User: The target is a bacterial putative pre-16S rRNA nuclease, possibly just one domain of it.

Target sequence: MRILAIDYGRKKCGIAITDKENKVVIPYGIIKTSEIFEKLKEIINQKGIKKIVIGLPLSLSGKEVEITKDVYNFKEKIEKKFHLEVILFDERMTSKIFKEKNSDDLSAMVILENYLKFSKIQKSS

Starting minibinder: PSAKEEVDELMEELRRIMPDEEQYDFVLRGIERMGRKYLKENGGDEEKAYRDLVVAVKAVIEENQ

Folding the sequences together gives this model.
């Protein structure tokens, strides 16, 4: 059961995937947003993706920014088209909880790594 | 060859299968991040970090073919 993470952008999306055991986060590539659904269909089928995690862009104070609505719409379209679980992951939680700050990019790898850490803590409790 | 030389060879292979500069740069940055993580996890032991990175880069290549 593999997980795919998306760093959504209006022009391009960054992609990372887990290995088959969900232990290693692999940098996968960049997909033009105009092509994202065709490419996701291929990746989902070829890699056996069962869950998608999308970074939720918010201001540091937690307010929605201009692209936040696009991410909500993107999530709904994925759910309708692929019938997969889609998680929006608040990217601010990674900076405050784990002190993995100072990366210049909120790449799909960082989103997926932090989602896996957050999920492991919740399962352990 | 050393683990570092093996990583160098694997990176040349990755560049050949990934000629688009933007795609390569994205994946390269991810691999560099993995390298920093492995170095920290191995307490600064570069040979062990490169050994872990060999495995990781092979996985990246496999997933991108």

Model: All structures and outcomes here are computed, so every verdict on binding rests on a modelled interface rather than a measurement.

User: Binder Arg29, in helix 2, forms a salt bridge with target Asp105. Would R29Y hurt binding?

Model: No, it likely has no real effect. Tyr29 only grazes target Asp105 and Leu106, which suggests the salt bridge is dispensable. The starting design remains the running best.

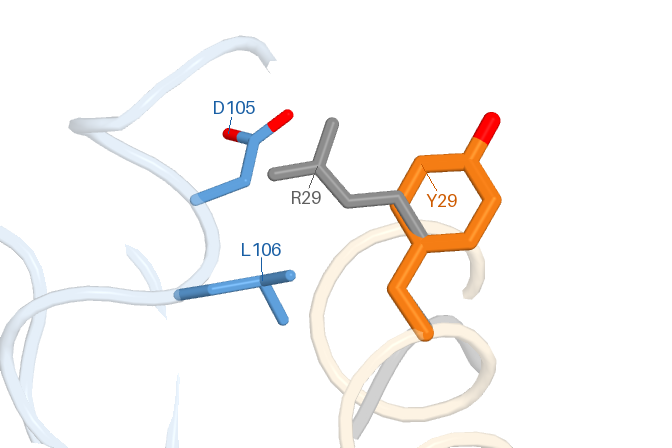
R29Y near target Asp105 and Leu106, with the old side chain gray, the new one orange and target residues blue. The close-ups each come from a single predicted structure, whose polar contacts are dashed; only those that persist from model to model count as bonds in the text.

User: Binder Gly30, in helix 2, lightly touches target Pro27 and Met109. Does the G30L variant bind less or more avidly than the running best?

Model: Far less avidly, by prediction, and no reliable bound arrangement emerges. Glycine probably lets the helix lie close to the target, leaving no room for leucine.

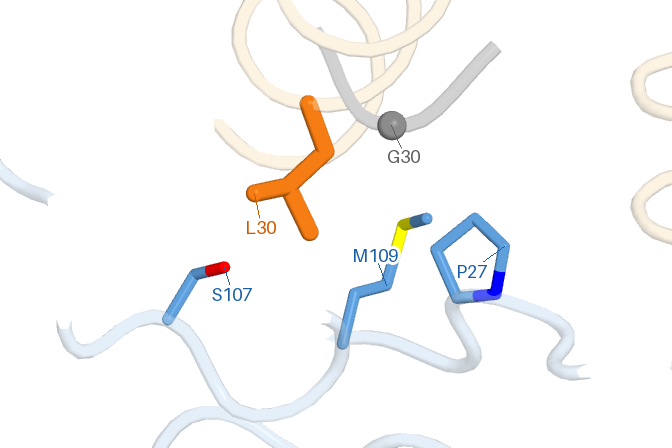
G30L with target Pro27, Ser107 and Met109.

User: Binder loop residue Met18 grazes target Tyr28, and Asn64 in helix 3 grazes Pro27 and Tyr28. In helix 2, Phe26 rests against target Gly14, Gly29 and Ile30, while Arg29 pairs with Asp105. Would M18F+F26Q+R29E+N64D tighten or loosen the grip?

Model: It should loosen it greatly, and the complex cannot be modelled with confidence. Losing the aromatic ring and placing a negative charge near target Asp105 are plausible causes, but no substitution can be singled out.

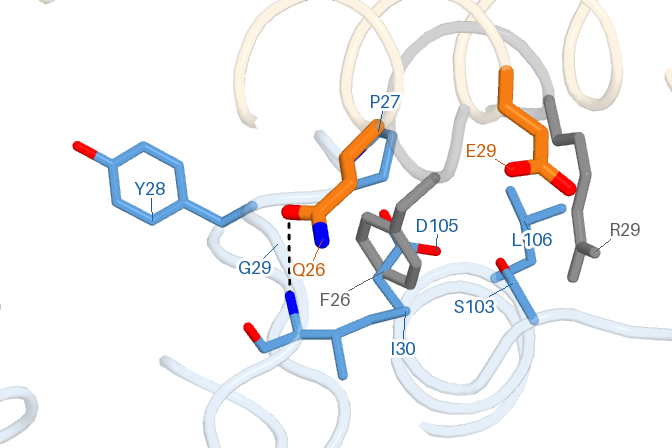
F26Q and R29E with target residues including Gly29, Ile30 and Asp105.

User: Would R29H, replacing the binder arginine that pairs with target Asp105, weaken binding?

Model: No, little change is predicted. His29 makes no lasting target contact, again suggesting that this pairing adds little.

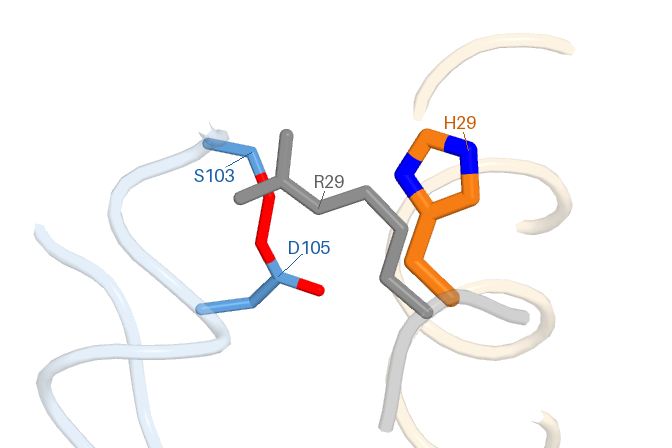
R29H with target Ser103 and Asp105.

User: Binder Phe26 lies against target Gly14, Gly29 and Ile30. Is F26I a weaker or stronger binder than the running best?

Model: Weaker, in the prediction, with no dependable placement on the target. Glycines leave a strand's backbone exposed, and a flat ring probably covers that surface better than a short, branched isoleucine.

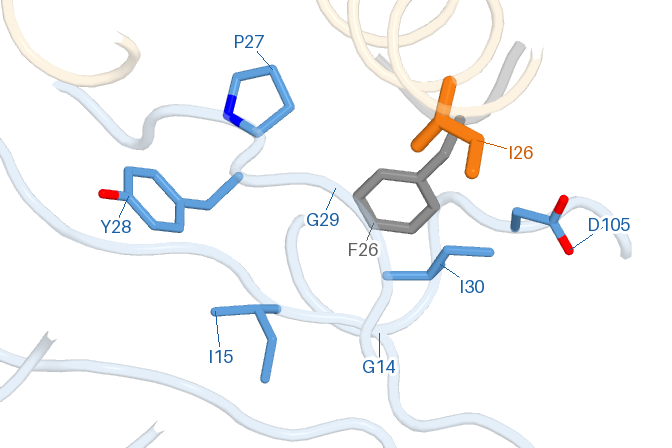
F26I with target residues including Gly14, Gly29 and Ile30.

User: Binder Asn64, near the end of helix 3, just brushes target Pro27 and Tyr28. Does N64Q tighten or loosen the hold?

Model: It is predicted to tighten it greatly, making this the running best. Gln64 hydrogen-bonds to the backbone of target Tyr28. The extra methylene likely brings the amide within reach of that strand.

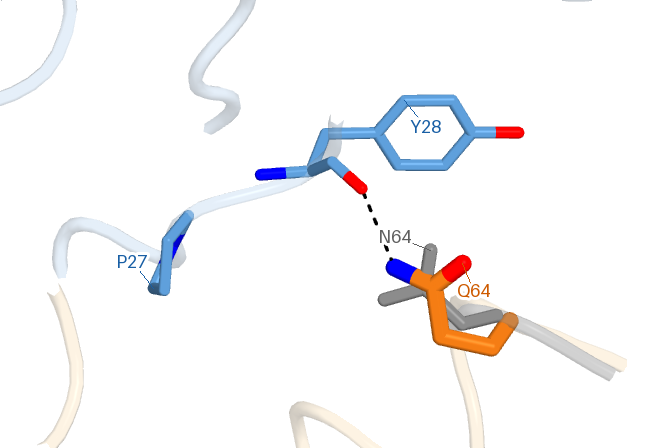
N64Q with target Pro27 and Tyr28.

User: Binder Phe26 now contacts target Gly14, Tyr28, Gly29 and Ile30. Would F26Y hurt?

Model: No, the predicted binding is about the same. Tyr26 keeps those contacts and adds a hydrogen bond to the backbone of target Ile15. That bond may only repay the cost of taking a hydroxyl out of water. The running best keeps phenylalanine.

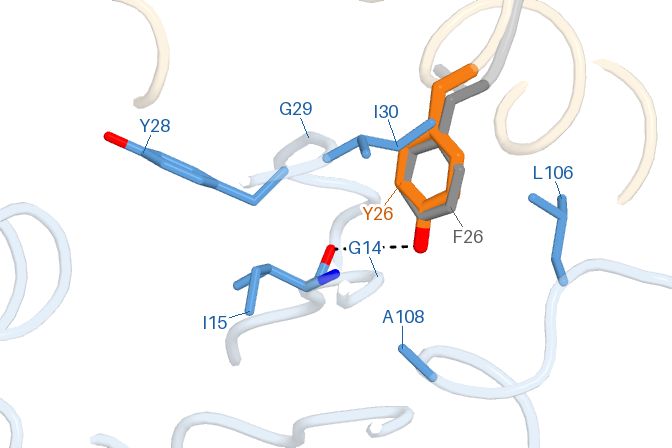
F26Y with target residues including Gly14, Ile15, Gly29 and Ile30.

User: Binder Glu12 in helix 1 and Pro19 in a loop have no stable target contacts, and Phe26 covers the glycine patch. Glu63 in helix 3 forms salt bridges with target Arg2 and Lys47, makes a backbone hydrogen bond with Lys47, and touches Ile17 and Ile26. Does E12A+P19T+F26Y+E63D bind less or more avidly?

Model: More avidly, as modelled, so all four substitutions enter the running best. Ala12 and Thr19 make no steady contact, and Tyr26 bonds to the target's Ile15 backbone. Asp63 keeps the polar interactions but leans on target Tyr28 instead of the isoleucines. Binder Arg29 also gains contact with target Leu106, and binder Met34 with Ile26. F26Y alone was neutral, so the gain probably involves the others, though which is unresolved.

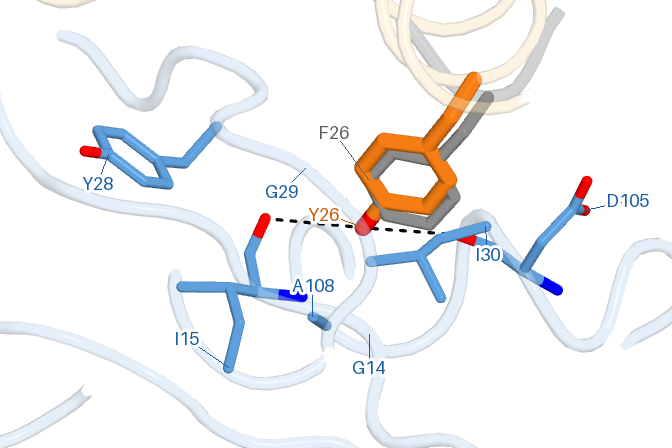
F26Y, within the combined variant, with target residues including Gly14, Ile15 and Ile30.

User: Binder Val60, in helix 3, nestles against target Ile26 and Pro27. Would V60I tighten or loosen the grip?

Model: Neither, likely. Ile60 meets the same residues, and binder Arg33 picks up target Leu106. This hydrophobic spot seems to accept an extra methylene without rewarding it, and valine stays.

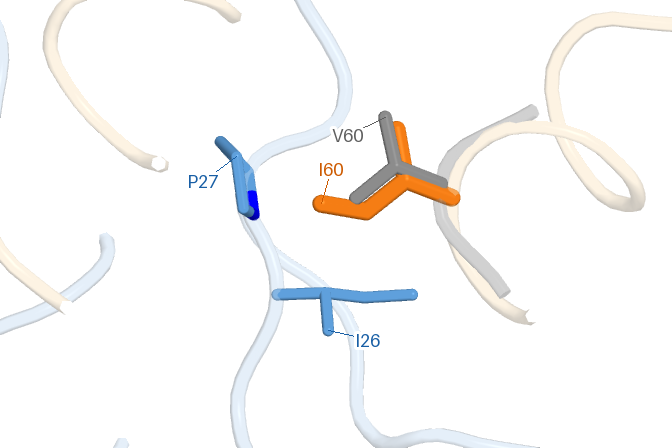
V60I with target Ile26 and Pro27.

User: Binder Ala49, in helix 3, has no regular contact with the target. Would A49G hurt binding?

Model: No, it should help, actually, and it joins the running best. Gly49 makes no steady contact either, while binder Arg29 shifts its packing from target Leu106 to Asp105. These contacts don't explain the gain, and glycine usually destabilizes helices.

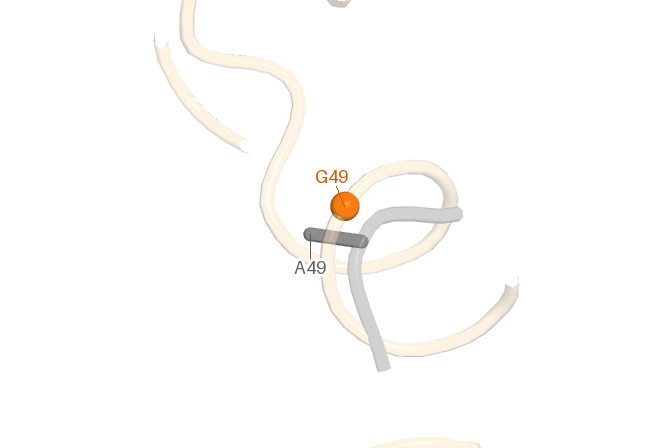
A49G, with no target residue close enough to be drawn.

User: Binder Tyr26 touches target Gly14, Gly29, Ile30 and Asp105, and bonds to the Ile15 backbone. Does Y26I bind less or more avidly than the running best?

Model: Much less avidly, according to the prediction. Binder Ile26 retains target Ile30 and Asp105 but loses the glycines and the hydrogen bond. Binder Asp63 gains packing with target Lys47, but along helix 2, Glu22, Met34 and Lys37 lose contacts with target Ile30, Ile26 and Glu113, respectively. The ring apparently helps seat the whole helix.

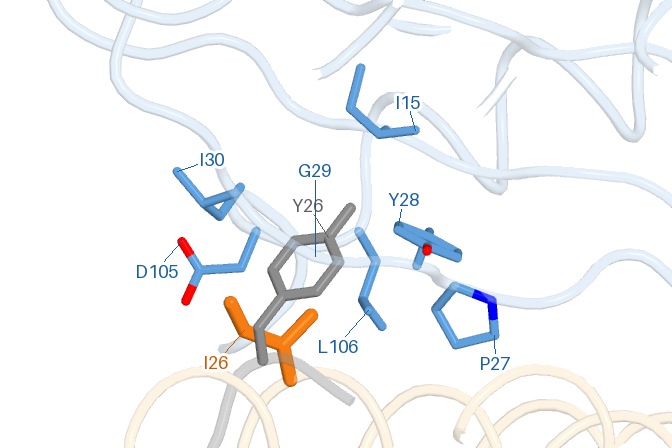
Y26I with target residues including Ile15, Gly29, Ile30 and Asp105.

User: Binder Gly35, in helix 2, makes no persistent target contact. Would G35A strengthen or weaken the hold?

Model: Neither, by prediction. Ala35 also stays clear of the target, and binder Arg29 loses its packing against target Asp105. Unlike Gly30, this glycine seems to lie outside the interface. It is retained.

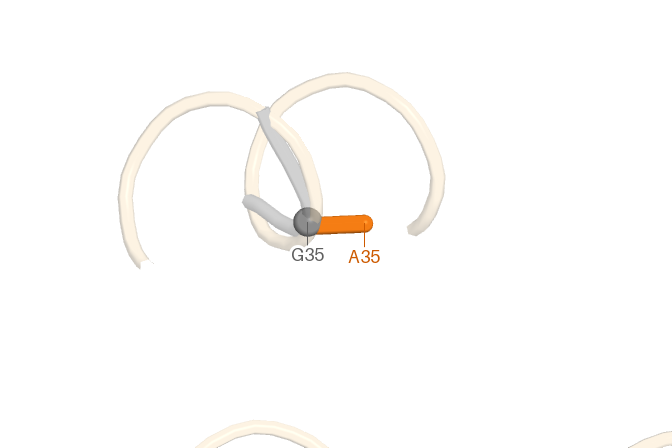
G35A, with no target residue near enough to show.

User: Binder Gln23, in helix 2, rests on target Ile30 and hydrogen-bonds to its backbone. Would Q23F hurt?

Model: Yes, it's predicted to hurt badly. Phe23 only skims target Tyr28 and Ile30. Binder Met34 loses target Ile26, although binder Arg29 and Arg33 gain Leu106 and Phe98. A phenyl ring cannot replace the amide's hydrogen bond, which likely anchors this end of the helix.

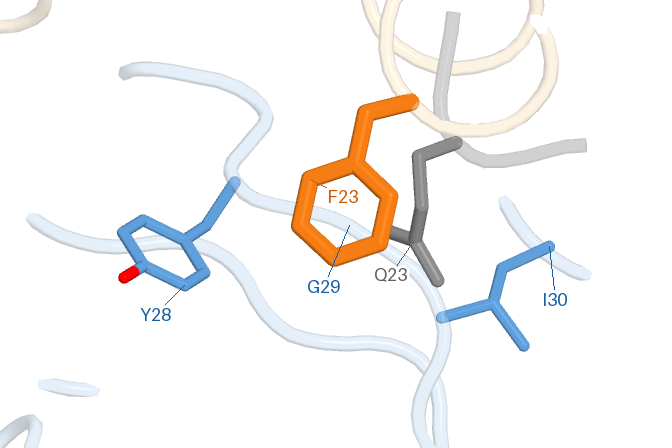
Q23F with target Tyr28, Gly29 and Ile30.

User: Binder Ala12 in helix 1 and Arg51 in helix 3 lack steady contacts. Asp63 pairs with target Arg2, touches Tyr28 and makes a backbone hydrogen bond with Lys47, while Gln64 bonds to the Tyr28 backbone. Does A12R+R51E+D63E+Q64L bind less or more avidly?

Model: About equally, as computed, so none is kept. Arg12 and Glu51 make no steady contact. Glu63 forms salt bridges with target Arg2 and Lys47, keeps the backbone bond, touches Asp19 and Ile26, and bonds to the Lys20 backbone. Leu64 trades its predecessor's hydrogen bond for packing against target Tyr28. Several contacts shift elsewhere too, so gains may be offsetting losses.

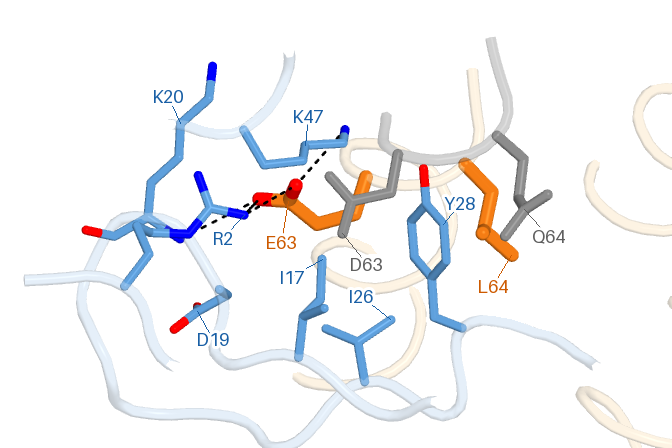
D63E and Q64L with target residues including Arg2, Lys20, Tyr28 and Lys47.

User: Binder Val60 sits against target Ile26 and Pro27. Would V60Y tighten or loosen the grip?

Model: It is expected to loosen it sharply. Tyr60 keeps target Ile26 but loses Pro27. Binder Tyr26 slips from target Gly14 toward Pro27, while binder Met34 and Lys37 lose Ile26 and Glu113. Since isoleucine fits here, tyrosine is probably too bulky and disturbs neighboring helix 2.

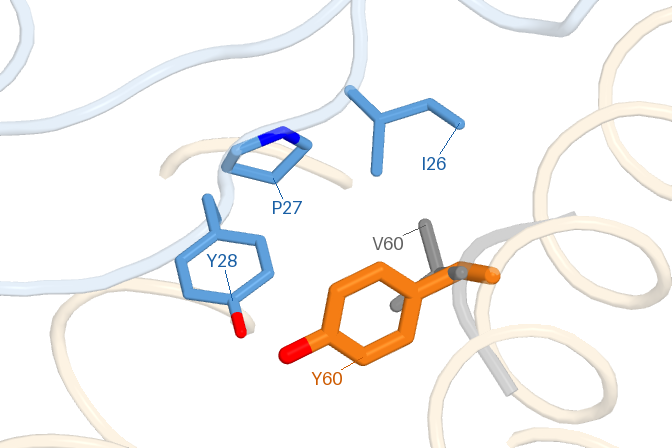
V60Y with target Ile26, Pro27 and Tyr28.

User: Binder Arg29 both leans on target Asp105 and forms a salt bridge with it. Would R29A hurt binding?

Model: No, likely no real effect. Ala29 touches target Leu106 instead. As with tyrosine and histidine, the salt bridge seems expendable, perhaps because water competes for the charges. Arginine stays.

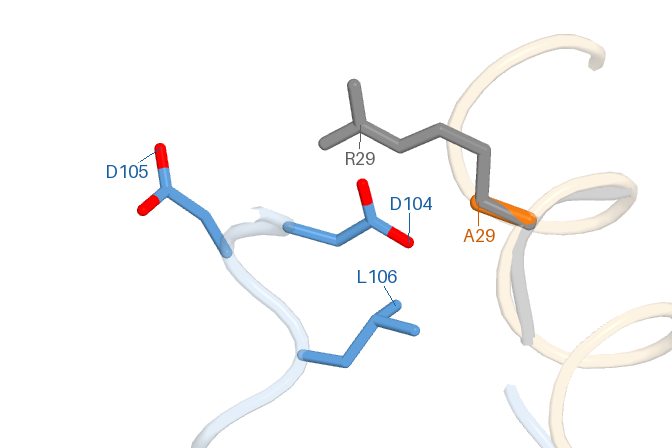
R29A with target Asp104, Asp105 and Leu106.

User: Which design is best overall, and what does this target want from a binder?

Model: The best carries E12A+P19T+F26Y+A49G+E63D+N64Q and is predicted to bind far better than the start, with a confidently modelled interface.

Final sequence: PSAKEEVDELMAELRRIMTDEEQYDYVLRGIERMGRKYLKENGGDEEKGYRDLVVAVKAVIEDQQ

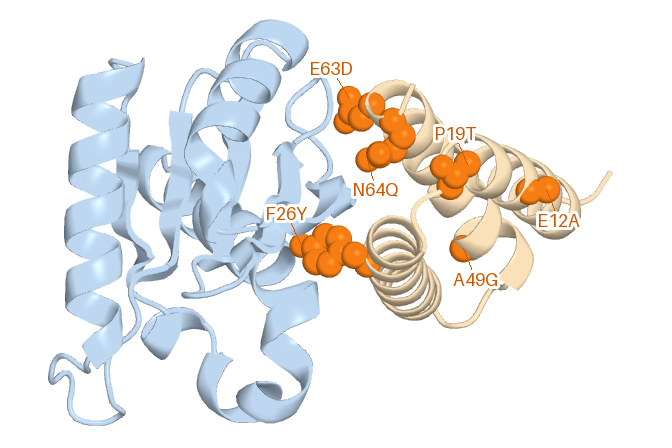
The final complex, with the target pale blue, the binder pale orange and side chains that differ from the start as orange spheres.

The predictions favor binder helices 2 and 3 lying against the target strand around Ile26 to Ile30. Binder position 26 needs an aromatic ring, phenylalanine or tyrosine, over target Gly14 and Gly29. Glutamines at binder positions 23 and 64 reach the backbone of target Ile30 and Tyr28, although leucine at 64 is tolerated alongside other substitutions. Binder position 60 suits valine or isoleucine, and position 30 favors glycine over leucine.

Around this core, binder Val27 and Met34 add hydrophobic contact, an acidic residue at 63 meets target Arg2, and binder Arg33 and Lys37 pair with target Glu113. Binder position 29 is permissive, and Gly49 is favored for unclear reasons. The predictions argue against bulky side chains at binder positions 30 and 60, isoleucine in place of the ring at 26, and phenylalanine in place of the amide at 23.